Designing a minibinder against a Celeribacter DUF6455 protein

Our target is a DUF6455 family protein from Celeribacter sp., or possibly one domain of it: MPMSVNPTFRGHSMLLSEMAETLGVDLAGAVRRGDIAPLDLVNRVYRCQSCSSPDICSKFIAAHKQTGARLAPCYCRNKEALEQMARVEATPSTRARSDKR

The site is a mostly helical surface, with hydrophobic side chains bordered by arginines. We approach it with this 92-residue minibinder: KKKKKKKKKAIKEIKKALVKIAKDSKSFEQFRRGSRRFKKELESAGFSEEELRVFKRIFRALEELAERVKDLEKFYEIAEELIELIFFIFLN

Co-folded model of the target and the binder:
């Protein structure tokens, strides 16, 4: 039986990436700079898979798409990690949001 | 406006090649050999230093995974997840 990417893994990869973006975290930049190792990021998705609230997570992301959010929701299994990465983001080398456009 | 379409296509082909190397390998040694050759090809393919840095981190992570995981089937499962995740992030 092929052990291709678990659909649950893919779904939570999307949620993790979208939550990071909502909090102002540039995950692509963090990997590029070496601020988070790829295997550690995989472990973050595994933690997200233990979350029982993916539907509420999607609503939170949608509600804050325009404004962003300062804090992750209380149920997020990656709350502390994502908020810490957001605090460290000071010199983006690959900014998804350029304000000089 | 932005010429990201050409890079996005090339990155997708790299993802496909790397996943194929992982799936086609029947031993850790075969995987290491295939990935080492592919890494060498990427270094001469004209990618930016930033892109090469990401590829280097992927290869290093796979090497570390291969050292930590003794079960080849478990190695492939995690390796595919790692590859898919990193490329998903860079294609978004």

At the outset, the binder's fourth helix lies along target residues including F9, P38, L41 and V42, while its third helix reaches V31, R32 and L39. No experiment stands behind the structures or outcomes we will discuss; both are computed predictions. Each trial modifies the running best, initially the starting design, and only improvements carry forward.

1. Following I78T/F90E, the complex shows greatly impaired predicted binding. Both replacements are on helix 4, where I78 only grazes the target but F90 rests against its A28, V31 and R32. The variant has no reliable modelled placement. A charge beside nonpolar residues may be costly, but we cannot separate the two replacements.

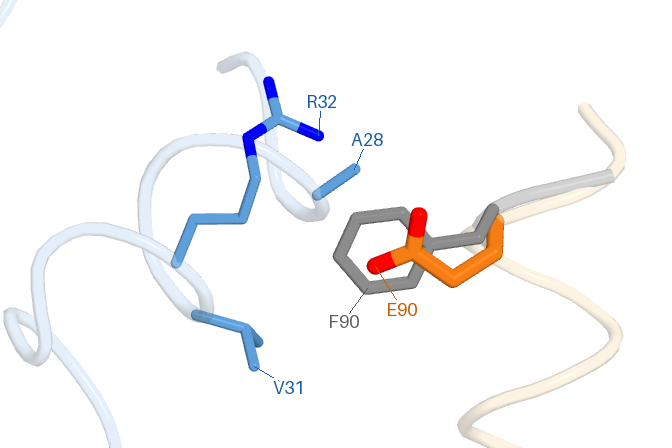
F90E near target A28, V31 and R32, with the old side chain gray, the new one orange and target residues blue. These views use one predicted model apiece and draw its polar contacts as dashes; a bond that most other predictions lack is treated as absent in the text.

2. In the R57Y variant, predicted recognition of the target is far poorer than in the running best. On helix 3, R57 hydrogen-bonds to the target backbone at V31 and R32. Tyrosine bonds to the target's I36 backbone instead and leans on V31 and P38. Helix 4 also loses contacts, suggesting that the ring disturbs the wider fit.

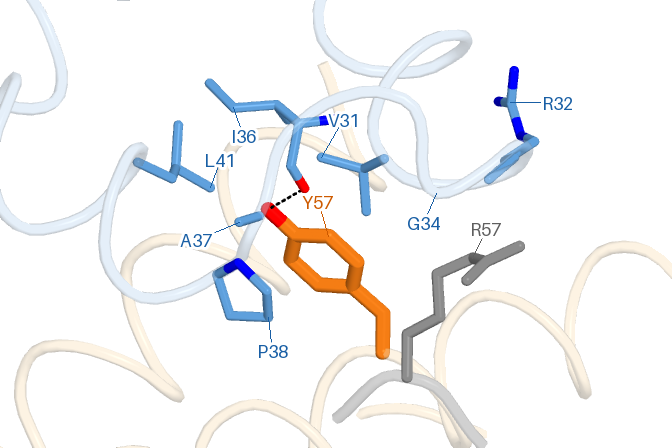
R57Y with target V31, R32, I36 and P38.

3. Benchmarked against the running best, R53E/F88S ranks lower for predicted binding. Position 53, on helix 3, merely brushes target R32 before and after. On helix 4, F88 covers target M14, whereas serine finds no lasting partner. Losing that hydrophobic contact is a plausible cause, though it is not tested alone.

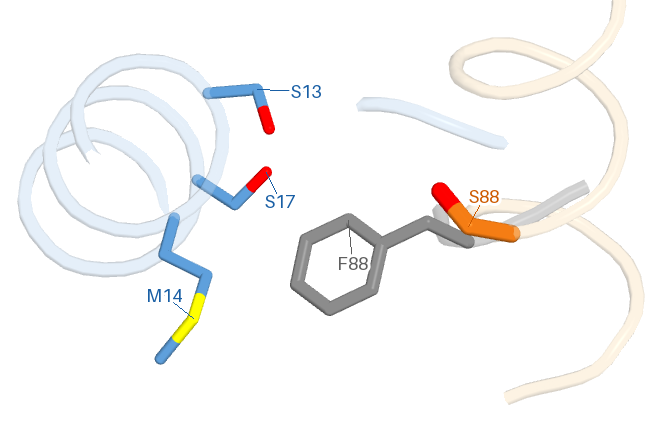
F88S near target S13, M14 and S17.

4. Against the target, R53K/E81Y is predicted to perform far worse than the running best. E81, on helix 4, touches target F9 and hydrogen-bonds to Y46. Tyrosine keeps F9 but trades Y46 for S13, V42 and V45, while the binder's K53 stays unengaged. The binder shifts and helix 3 loses contacts around target R32, perhaps to accommodate the ring.

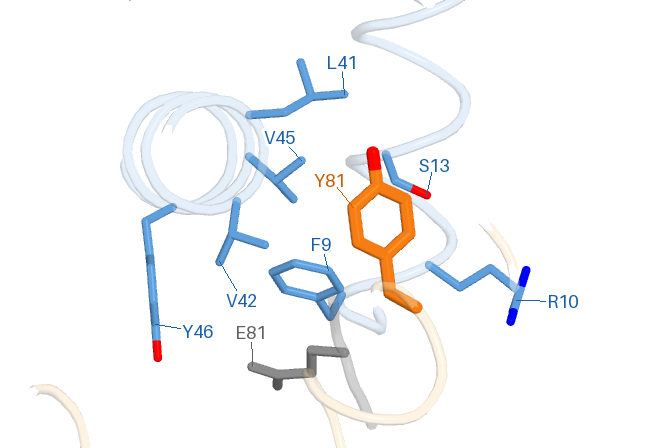
E81Y among target F9, S13, V42, V45 and Y46.

5. With I86L/F90Y, binding would probably be severely compromised. Leucine still meets target P38, but tyrosine retains only target V31, giving up A28 and R32. The binder's E50 and V54 also leave target R32. This end of helix 4 may have little room for an added hydroxyl or altered branching.

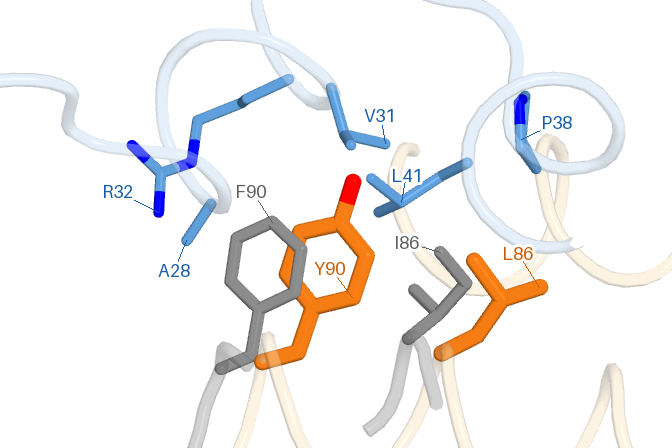
I86L/F90Y with target A28, V31, R32 and P38.

6. Following K2M, the complex shows essentially unchanged predicted binding. Neither side chain at this helix 1 position holds on to the target, which probably explains the indifference. The binder's E80 picks up target S4 and V5 without evident benefit.

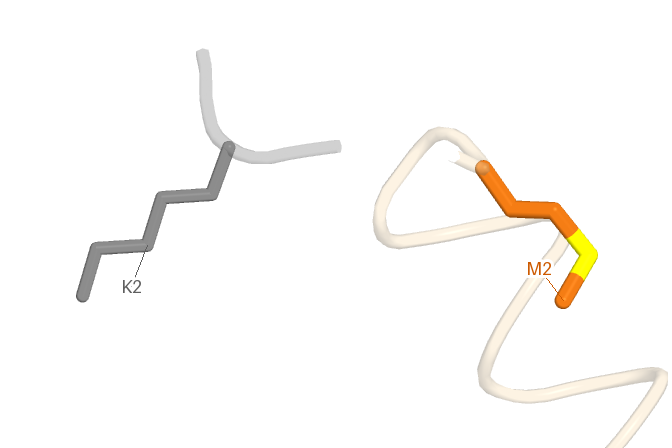
K2M, with the old binder overlaid on the new pose and no target residue close enough to draw.

7. In the V54Q/L85V variant, predicted recognition is far poorer than in the running best. V54, on helix 3, lies against target R32, and L85, on helix 4, nestles among target F9, L41, V42 and V45. Valine may be too short for that patch, but without a trustworthy structure of the variant, either replacement could be responsible.

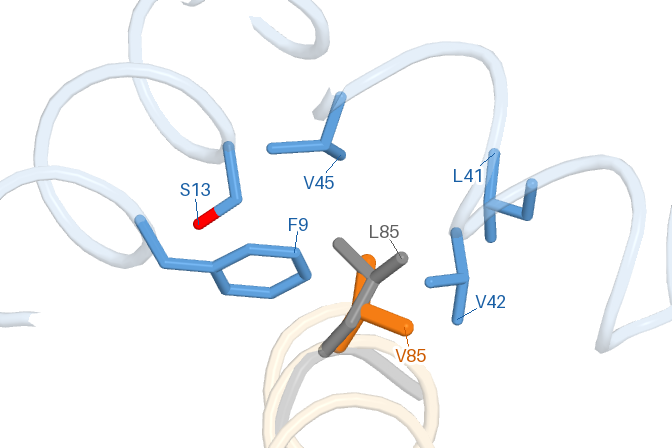
L85V among target F9, L41, V42 and V45.

8. Compared with the running best, R57E ranks lower for predicted binding. Arginine's hydrogen bonds to the target backbone disappear, leaving only a glancing contact with target P38. Glutamate cannot donate to backbone carbonyls, and its negative charge may be unwelcome near them.

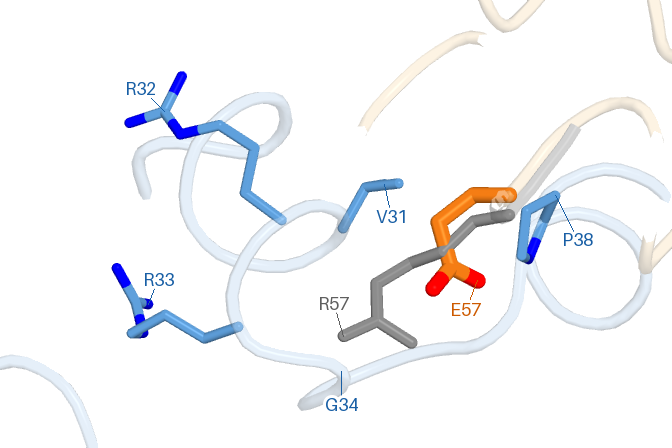
R57E near target V31, R32, G34 and P38.

9. The E81A/L82V form is expected to perform far worse against the target than the running best. Alanine keeps target F9 but loses Y46 and its hydrogen bond. Next door, L82 spans target P38, L39 and V42, while valine reaches only V42. Shortening both side chains probably leaves the middle of the interface underfilled.

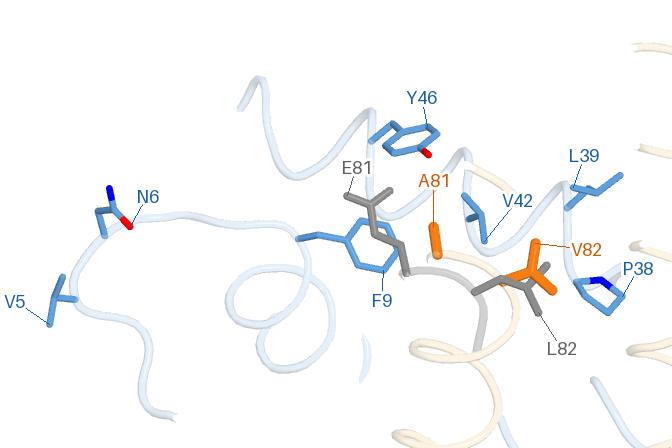
E81A/L82V with target F9, P38, L39, V42 and Y46.

10. With E80K/E84Y, binding would probably be improved. On helix 4, E80 has no persistent partner, whereas lysine touches target S4 and hydrogen-bonds to its backbone. E84 forms a salt bridge with target R10; tyrosine instead lies across V5, F9 and R10. Broader coverage may outweigh the lost charge pair, though neither replacement is isolated. Both enter the running best.

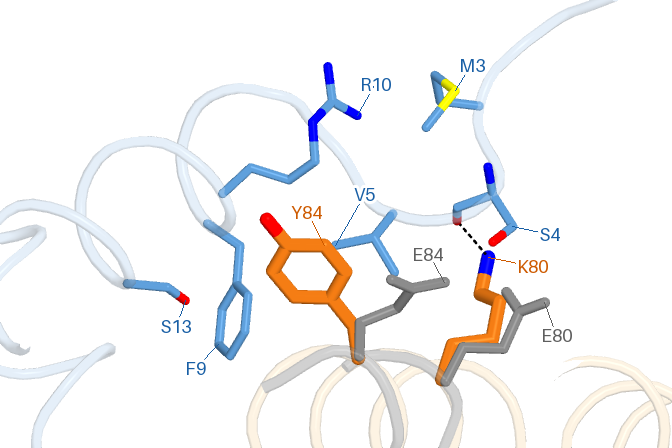
E80K/E84Y with target S4, V5, F9 and R10.

11. Following R57W, the complex shows greatly impaired predicted binding. Tryptophan still touches target R32, but loses G34 and the backbone hydrogen bonds. New contacts elsewhere, with target M3 and S13, do not compensate. As with tyrosine, a bulky ring seems a poor fit here.

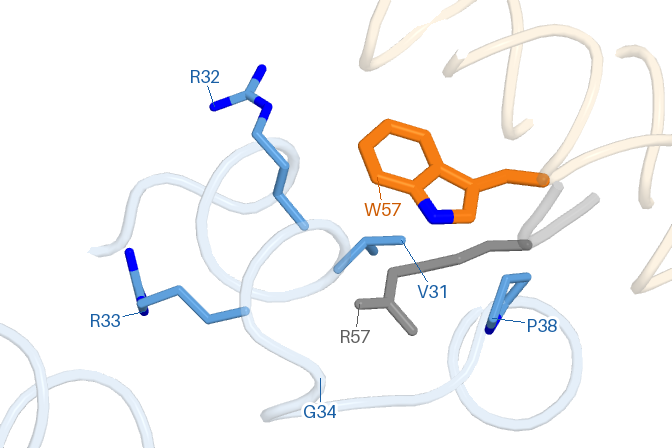
R57W near target V31, R32 and G34.

12. In the R57I/E81H variant, predicted recognition is about equal to that of the running best. Isoleucine exchanges arginine's hydrogen bonds for nonpolar contact with target V31 and R32. Histidine preserves the bond to target Y46 and adds V5. So arginine appears dispensable at 57, at least in this pairing. Neither replacement is kept.

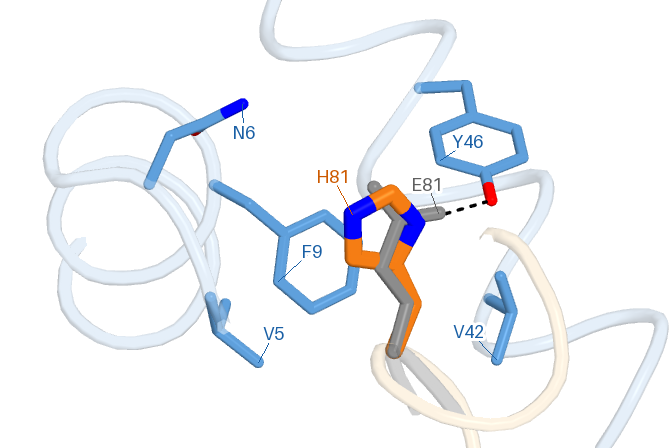
E81H near target V5, F9 and Y46.

13. Benchmarked against the running best, R57F/E81M ranks far lower for predicted binding. Phenylalanine meets target V31 and P38, and methionine meets V5, F9 and Y46, but both positions lose their hydrogen bonds. The binder's I86 also loses target P38, as with R57Y. That casts suspicion on the ring, although methionine may contribute.

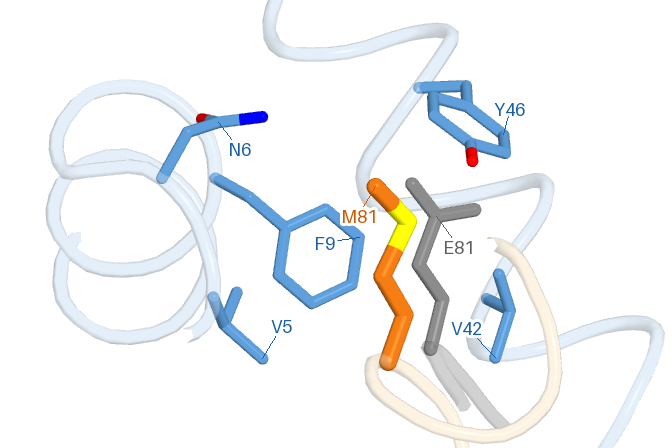
E81M near target V5, F9 and Y46.

14. Against the target, E81H alone is predicted to perform on a par with the running best. Histidine again keeps target F9 and the Y46 hydrogen bond while adding V5. Elsewhere, target S17 gains a contact, while S13, L27 and A28 lose contacts. Position 81 apparently needs no negative charge, though we continue with glutamate.

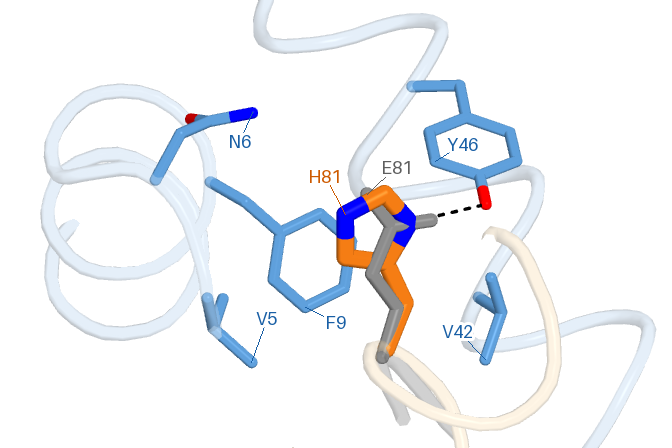
E81H with target V5, F9, V42 and Y46.

15. With E81K/L85F, binding would probably be compromised. Lysine lies against target V5, F9 and Y46 without the hydrogen bond. Phenylalanine reaches target L16 but gives up V42, and the binder's I89 loses target L41. The missing bond, the bulkier side chain at 85, or both could explain this.

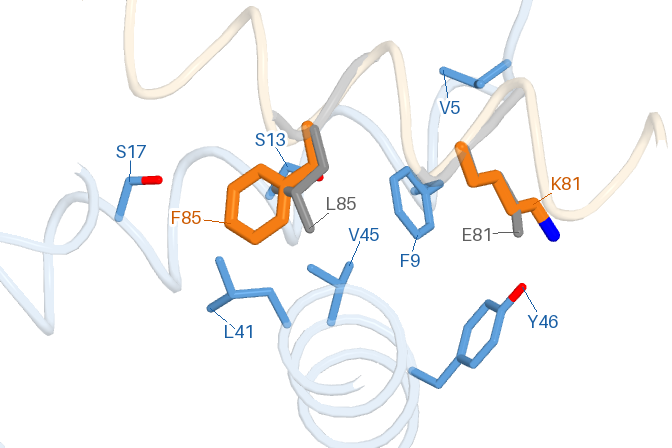
E81K/L85F among target F9, S13, L41, V45 and Y46.

16. Following E50D/L82K, the complex shows greatly impaired predicted binding. In the running best, E50 on helix 3 forms a salt bridge with target R32, and L82 covers target P38, L39 and V42. No dependable arrangement emerges for the variant. Burying lysine's charge is a likely problem, though aspartate's shorter reach could also matter.

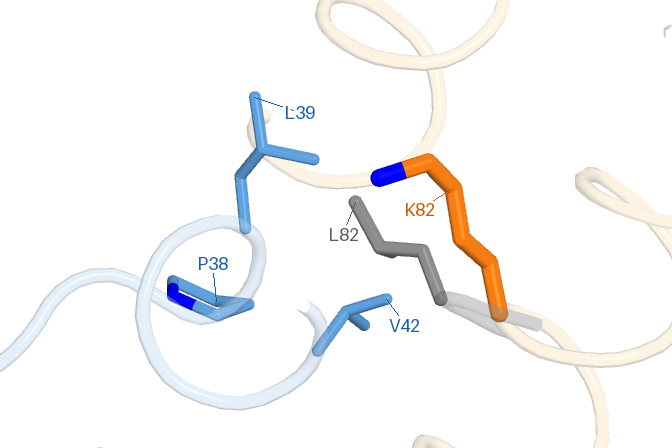
L82K near target P38, L39 and V42.

17. In the F90A variant, predicted recognition is improved over the running best. Alanine gives up the ring's contacts with target A28 and R32 but keeps V31, and a backbone hydrogen bond to R32 appears. The binder's F88 gains target S13, and V19 on helix 1 gains target M3. Less bulk may let the binder settle more comfortably. F90A joins the running best.

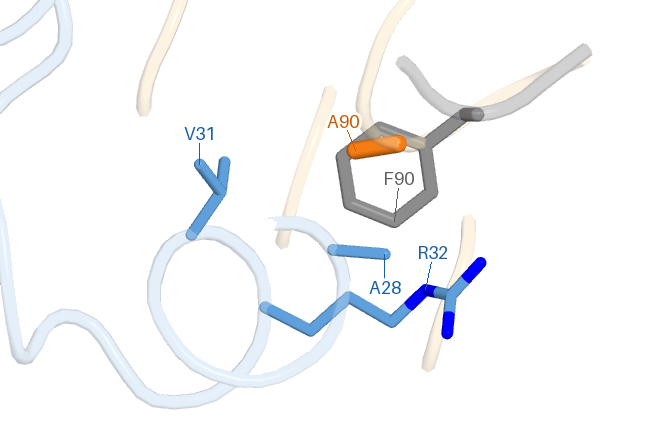
F90A near target A28, V31 and R32.

18. Compared with the running best, E81Q/L85N ranks lower for predicted binding. Glutamine retains the hydrogen bond to target Y46 but loses V5. Asparagine bonds to target S13 while letting go of V42 and V45. A polar bond may be poor compensation for hydrophobic coverage, though the two replacements remain entangled.

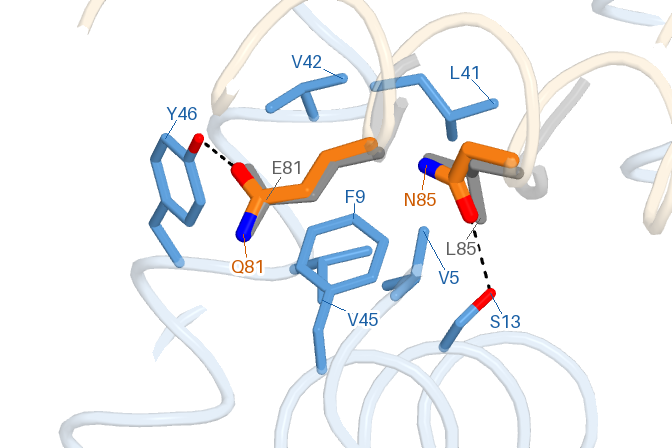
E81Q/L85N among target F9, S13, V42, V45 and Y46.

The overall best design carries E80K/E84Y/F90A, has a confidently modelled interface, and is predicted to bind far better than the start: KKKKKKKKKAIKEIKKALVKIAKDSKSFEQFRRGSRRFKKELESAGFSEEELRVFKRIFRALEELAERVKDLEKFYEIAKELIYLIFFIALN

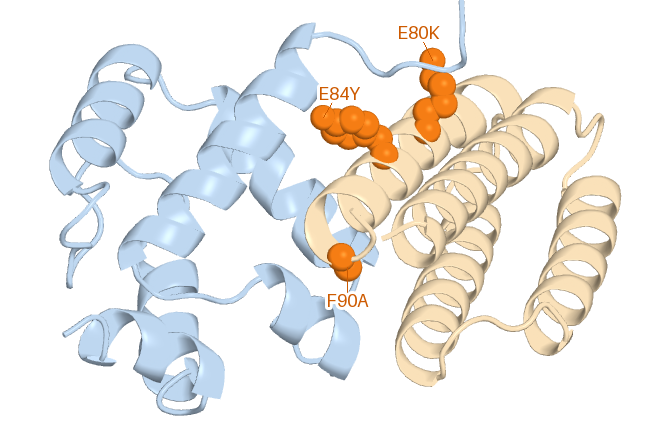
The final complex, with the target pale blue, the binder pale orange and the E80K/E84Y/F90A side chains as orange spheres.

So what does this target want? The predictions favor a hydrophobic face on binder helix 4, with leucines at 82 and 85 covering target F9, P38, L39, L41, V42 and V45, supported by the binder's I86, F88 and I89. At binder position 81, they favor a side chain that hydrogen-bonds to target Y46, with glutamate and histidine about equal. Lysine at 80 and tyrosine at 84 together extend coverage toward the target's N-terminus, while a small alanine suits 90.

On binder helix 3, E50 and V54 meet target R32, and R57 bonds to the neighboring target backbone, although isoleucine at 57 is tolerated alongside H81. The predictions argue against aromatic rings or glutamate at 57. Less certainly, because those replacements come in pairs, they also discourage shortened or polar side chains at 82, 85 and 88, phenylalanine at 85, tyrosine at 81, and glutamate or tyrosine at 90.